The target is bS16, a protein of the small subunit of the bacterial ribosome. The site is a stretch of β-strands and adjoining loops, with a mix of hydrophobic, polar and charged side chains, and the binder is a 118-residue nanobody. All structures and binding effects here are computed, and only experiments could confirm them.

Target sequence: MLKIRLSRAGKKNMPFFRVVLTEHTAAAKHGYKEVLGFYNPLTKEFKIKDVEKVKEYLSKGVQFSPRVEKLVKINNISL

Starting nanobody: QVQLVESGGGLVQAGGSLRLSCAASGSTFSIYTMGWYRQAPGKERELVAAIGSSNGNTYYADSVKGRFTISRDNAKNTVYLQMNSLKPEDTAVYYCAARYMWTGNQYWGQGTQVTVSS

Numbering runs sequentially along each chain, without an antibody scheme. At the start, the nanobody's CDR2 loop meets target L42, T43 and E45, while CDR3 reaches across target F16, R18, F38 and their neighbors. Framework residues rest against target M14 and L42. Each mutant changes the best nanobody so far, called the template, and is judged against it.

What happens with T to N at position 33 and G to M at position 104? Binder T33 hydrogen-bonds to target E45, and G104 grazes target F16.

Prediction: The pair is deleterious. No reliable binding arrangement emerges, so contacts cannot explain why.

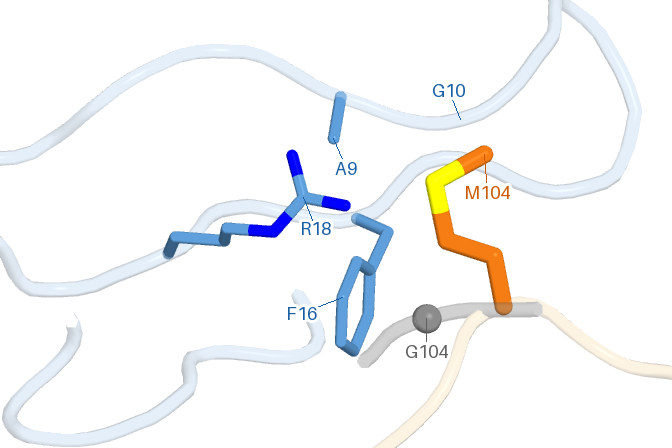
G to M at position 104 near target F16 and R18, with the old side chain gray, the new one orange and target residues blue. Dashes in these pictures mark polar contacts in a single prediction; the discussion ignores those that don't recur across predictions.

How about G to L at position 52 and T to K at position 103? The glycine brushes target T43 and E45, and the threonine's backbone hydrogen-bonds to target R18.

Prediction: This mutant is strongly deleterious and cannot be placed with confidence. Leucine may need room that glycine does not, and lysine may be repelled by target R18.

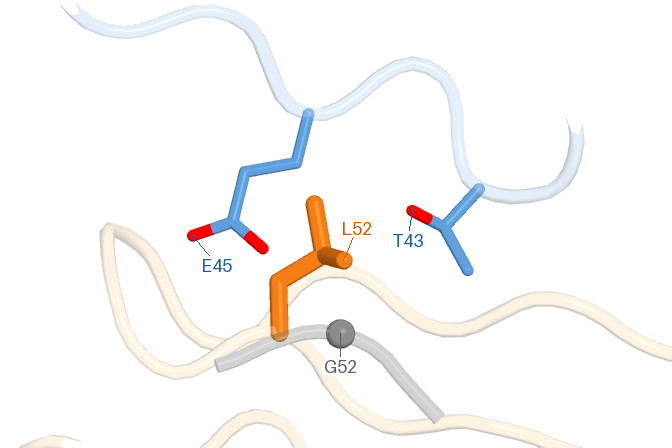
G to L at position 52, beside target T43 and E45.

What do A to N at position 50 and Q to L at position 106 do? The alanine has no consistent contact, and the glutamine only skims target M14.

Prediction: They are beneficial, and both enter the template. Binder N50 hydrogen-bonds to target N40 and nestles against target L42 and T43, while L106 stays peripheral. Binder S54 gains a hydrogen bond to target K47, and T33 loses its bond to target E45. Asparagine's longer, polar reach is the likelier cause, though neither change is tested alone.

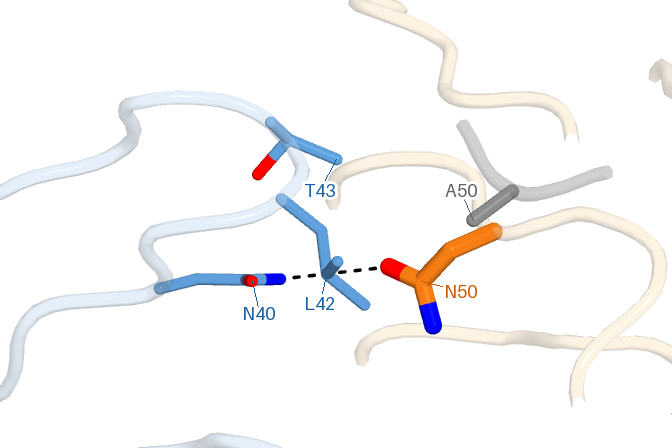
A to N at position 50, with target N40, L42 and T43.

What follows from N to S at position 55 and N to L at position 57? Binder N55 leans on target E45, while N57 lies against target T43 and hydrogen-bonds to its backbone.

Prediction: The effect is strongly deleterious, leaving no trustworthy complex. Leucine's side chain cannot hydrogen-bond, which may remove an anchor.

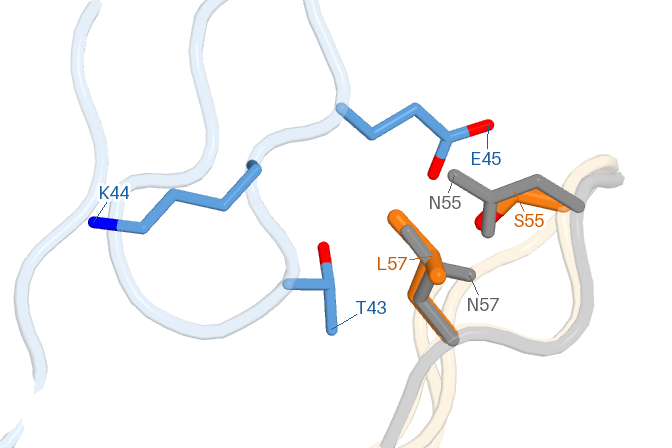
N to S at position 55 and N to L at position 57, overlaid on the template's pose near target T43 and E45.

How does the nanobody take S to R at position 53 and S to H at position 54? Both serines hydrogen-bond to target E45 through backbone and side chain, and S54 also bonds to target K47.

Prediction: These changes are strongly deleterious, and the binding geometry becomes uncertain. Small hydroxyl side chains can cradle a carboxylate closely, and bulkier ones probably cannot, even with a favorable charge.

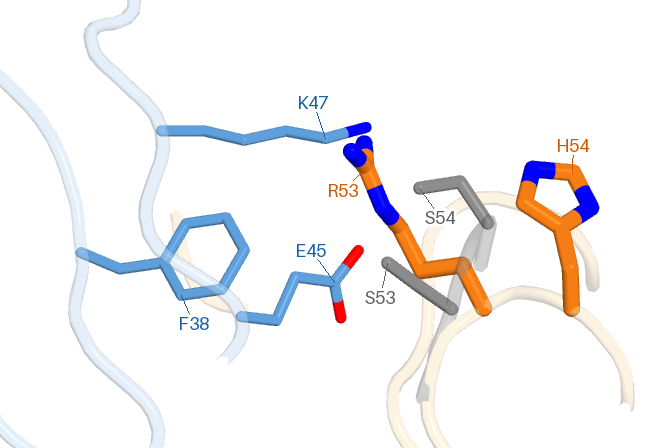
S to R at position 53 and S to H at position 54, overlaid on the template's pose near target F38, E45 and K47.

What about N to A at position 50 with R to S at position 99? Binder N50 contacts target N40, L42 and T43. Binder R99 hydrogen-bonds to the backbone of target M14 and lies along target F16.

Prediction: The combination is deleterious. Binder A50 only brushes target T43, and S99 makes no lasting contact. Both seem too short to reach their former partners.

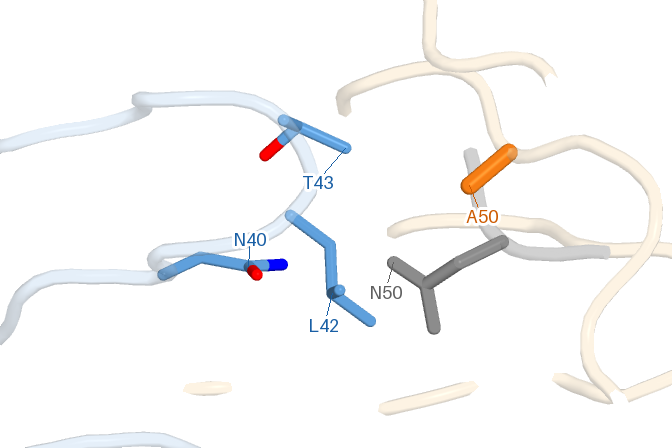
N to A at position 50, facing target N40, L42 and T43.

How do N to S at position 50 and Y to T at position 59 fare? The asparagine hydrogen-bonds to target N40, and both residues rest on target L42.

Prediction: Together they are deleterious. Binder T59 finds a hydrogen bond to the backbone of target L42, and new bonds to target E45 appear elsewhere, but S50 no longer holds target N40. The gains apparently fail to repay that bond and the lost packing.

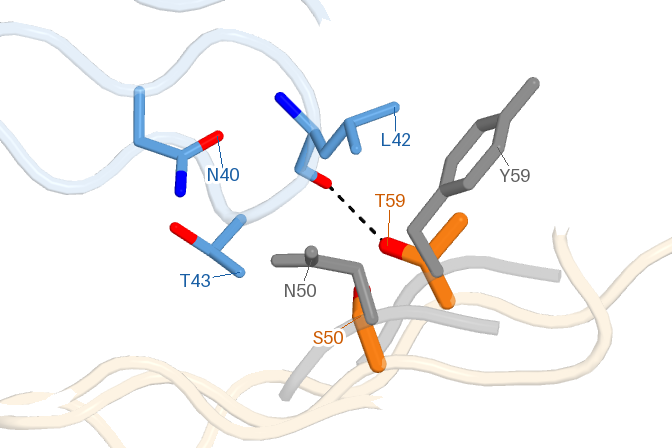
N to S at position 50 and Y to T at position 59, with target N40, L42 and T43.

What comes of S to N at position 54 and Y to R at position 59? The serine hydrogen-bonds to target E45 and K47, and the tyrosine covers target L42.

Prediction: The result is strongly deleterious, with no dependable placement. A charged side chain may suit the target's leucine less well than an aromatic ring, and asparagine may disturb the serine's bonds.

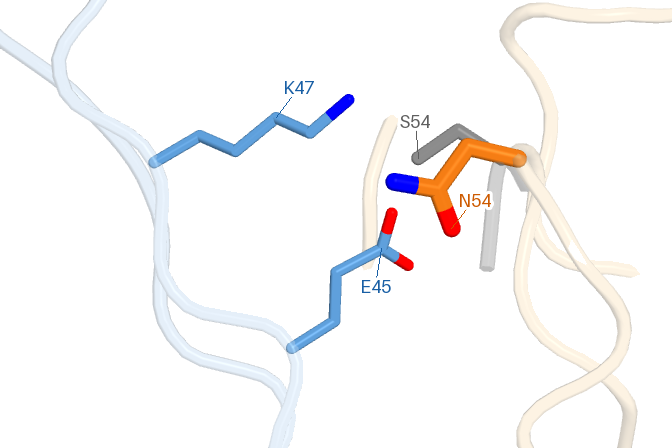
S to N at position 54, overlaid on the template's pose near target E45 and K47.

What if the changes are G to R at position 52 and S to H at position 53? Binder G52 lightly touches target T43 and E45, and S53 hydrogen-bonds to that glutamate.

Prediction: They are strongly deleterious. No convincing complex forms, perhaps because two large neighbors crowd a loop that sits close to the target.

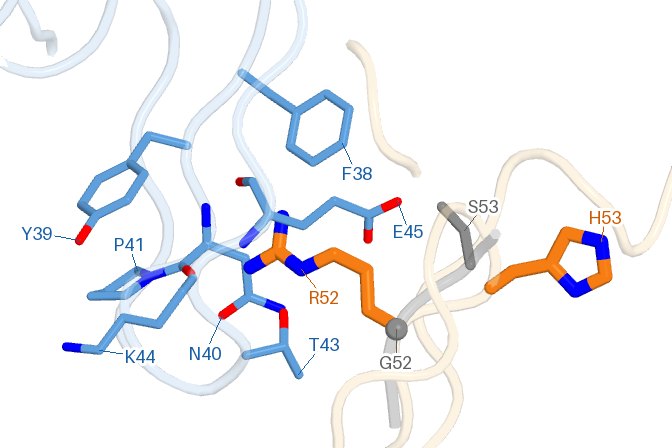
G to R at position 52 and S to H at position 53, overlaid on the template's pose near target N40, T43 and E45.

What is the effect of N to G at position 50 and G to N at position 52? Binder N50 engages target N40, L42 and T43, whereas G52 just grazes target T43 and E45.

Prediction: The swap is strongly deleterious. Binder N52 hydrogen-bonds to target T43 and presses on target E45, but G50 holds nothing, and N57 loses its bond to the target backbone. The new asparagine seems to displace its neighbors' contacts.

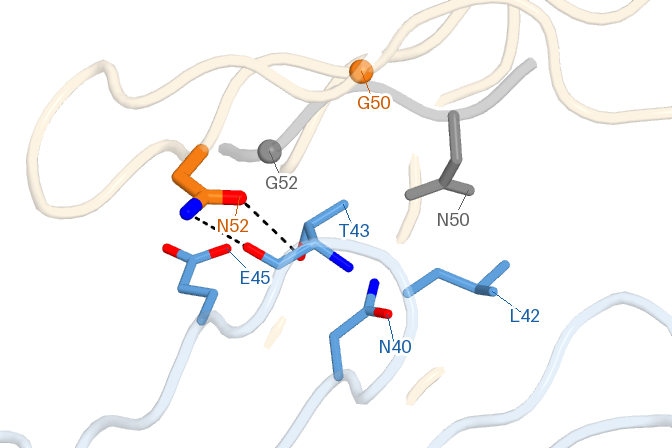
N to G at position 50 and G to N at position 52, with target N40, L42, T43 and E45.

How about S to E at position 53 and N to A at position 55? Both original residues meet target E45, the serine through hydrogen bonds and the asparagine through packing.

Prediction: This pairing is strongly deleterious and yields no reliable structure for the complex. Repulsion between the new glutamate and target E45 is a plausible cause.

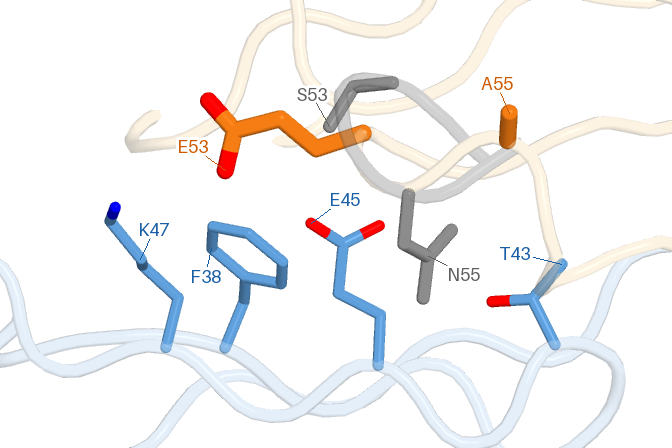
S to E at position 53 and N to A at position 55, near target T43, E45 and K47.

What do S to N at position 54 and R to Y at position 99 bring? The serine bonds to target E45 and K47, while the arginine bonds to the backbone of target M14 and touches target F16.

Prediction: Their joint effect is strongly deleterious. Binder Y99 sits against target M14 and F16, and N54 keeps a backbone bond to target E45 and leans on target K47. However, both positions lose their side-chain hydrogen bonds, as does binder N50, and packing appears to be a poor substitute.

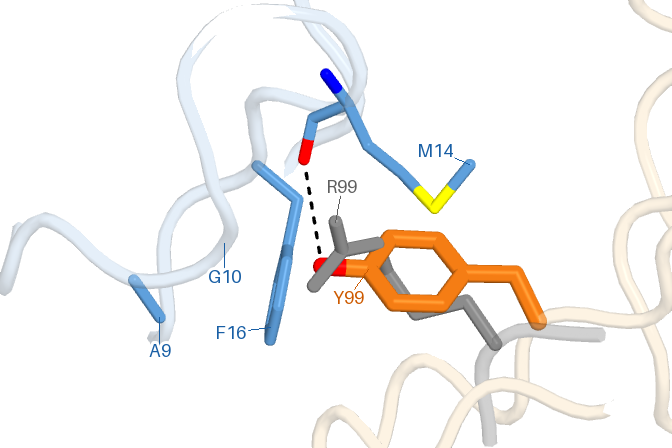
R to Y at position 99, beside target M14 and F16.

What happens with R to S at position 99 and M to F at position 101? Binder R99 spans target M14 and F16, and M101 rests on target F38.

Prediction: The mutant is strongly deleterious, and its position on the target is unresolved. Serine probably lacks the reach, and a rigid ring may not fit where flexible methionine does.

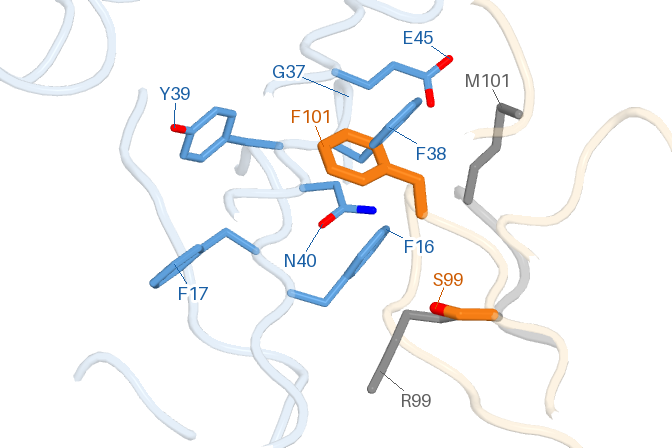
R to S at position 99 and M to F at position 101, overlaid on the template's pose near target F16 and F38.

Where do G to I at position 52 and N to S at position 55 lead? The glycine skims target T43 and E45, and the asparagine lies against target E45.

Prediction: The outcome is strongly deleterious, without a credible binding mode. Like the other replacements for binder G52, isoleucine may crowd or reshape the loop.

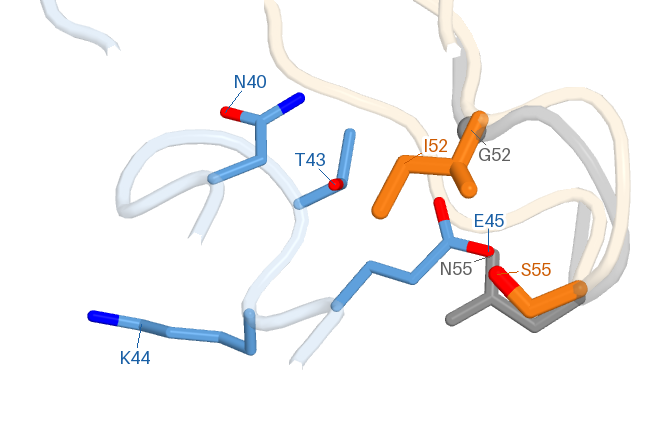
G to I at position 52 and N to S at position 55, overlaid on the template's pose near target T43 and E45.

What about T to V at position 58 and Y to H at position 100? The threonine has no regular partner on the target, and the tyrosine only brushes target F16.

Prediction: The pair is beneficial and is carried into the template. Binder V58 grazes target T43, and H100 remains at the edge of target F16. Such faint contacts do not explain the gain.

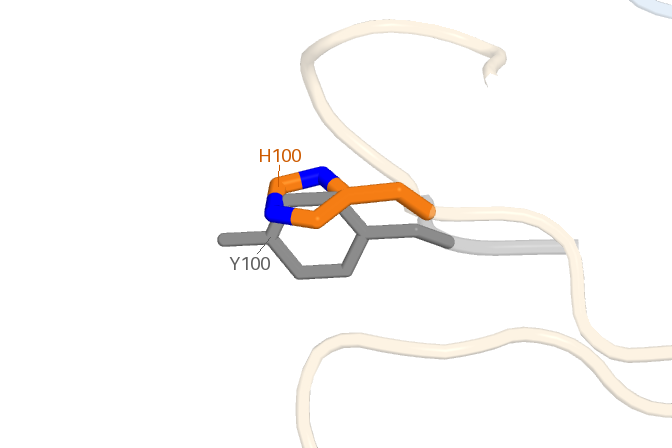
Y to H at position 100, with no target residue near enough to be drawn.

How do N to L at position 50 and Y to N at position 59 play out? Both original residues touch target L42, and binder N50 also meets target T43 and hydrogen-bonds to target N40.

Prediction: They are deleterious. Binder L50 preserves the packing but loses the hydrogen bond, while N59 stays against target L42 and bonds to its backbone. This suggests that filling the space at position 50 is not enough, though losing the tyrosine may also matter.

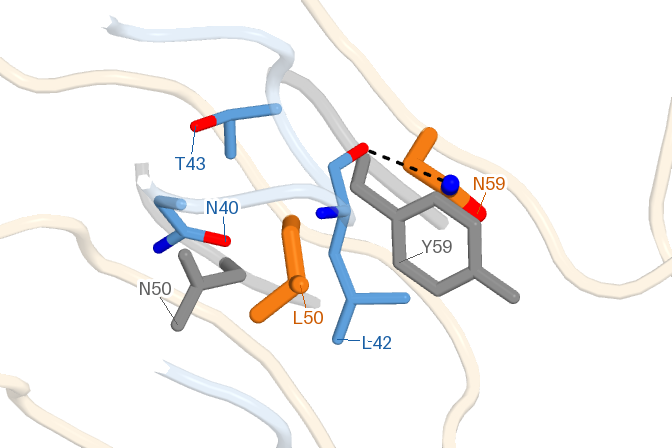
N to L at position 50 and Y to N at position 59, with target N40, L42 and T43.

What follows from I to T at position 51 and R to G at position 99? The isoleucine scarcely reaches target T43, while the arginine contacts target M14 and F16.

Prediction: This combination is deleterious. Binder T51 remains marginal, G99 has no stable contact, and framework W108 lets go of target M14. Removing the long arginine is the likelier cause.

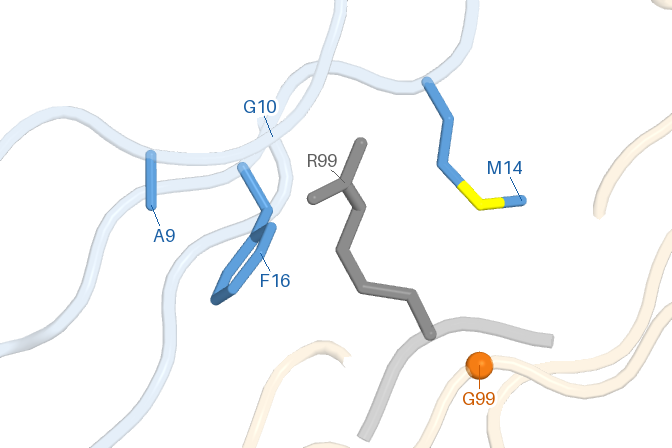
R to G at position 99, near target M14 and F16.

What comes of S to T at position 54 and G to Y at position 104? In the current template's model, the serine has no persistent contact, and the glycine lightly touches target A9, F16 and R18.

Prediction: The mutant is beneficial and becomes the template. Binder Y104 settles among target F16, R18, V35 and F38 and hydrogen-bonds to the backbone of target G37, while T54 merely brushes target E45. Some packing on target L42 is lost, along with binder R99's hydrogen bond. The ring probably outweighs those losses by covering a largely hydrophobic patch.

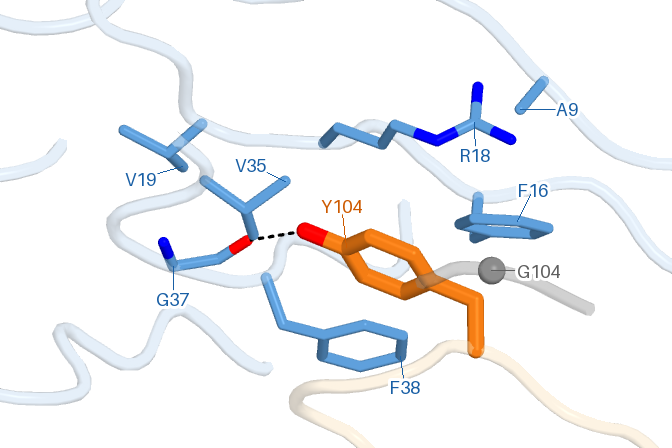
G to Y at position 104, among target F16, R18, V35, G37 and F38.

That mutant is the best design overall and is predicted to be far better than the start. It carries A to N at position 50, S to T at position 54, T to V at position 58, Y to H at position 100, G to Y at position 104 and Q to L at position 106.

Final nanobody: QVQLVESGGGLVQAGGSLRLSCAASGSTFSIYTMGWYRQAPGKERELVANIGSTNGNVYYADSVKGRFTISRDNAKNTVYLQMNSLKPEDTAVYYCAARHMWTYNLYWGQGTQVTVSS

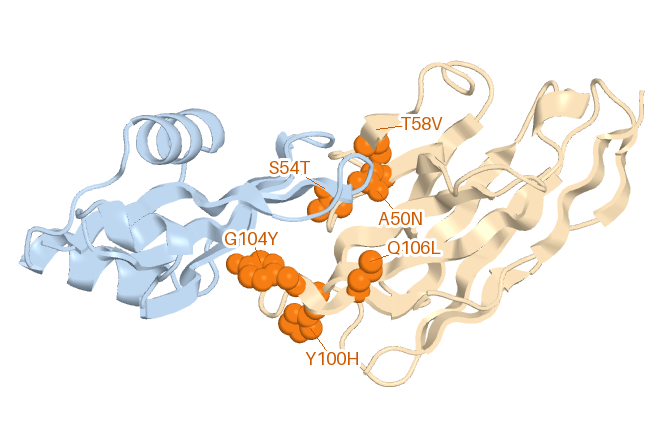
The final complex, with the target pale blue, the binder pale orange and side chains that differ from the start as orange spheres.

Because changes come in pairs, the lessons for single positions are inferences. On the target's strands, the predictions favor large CDR3 side chains: Y104 over target F16, R18, V35 and F38, M101 on target F38 and K47, and W102 along target K47 to K49. Binder R99 lies on target F16, while Y37, L106 and W108 surround target M14.

Around target N40 to E45, they favor compact polar residues: N50 bonding to target N40, S53 to target E45 and N57 to the backbone of target T43, with aromatic Y59 covering target L42. Position 54 accepts small serine or threonine. The predictions argue against adding a side chain at binder G52, putting bulk or charge at position 53, or giving up N50, Y59 or R99, even when the replacement makes contacts of its own.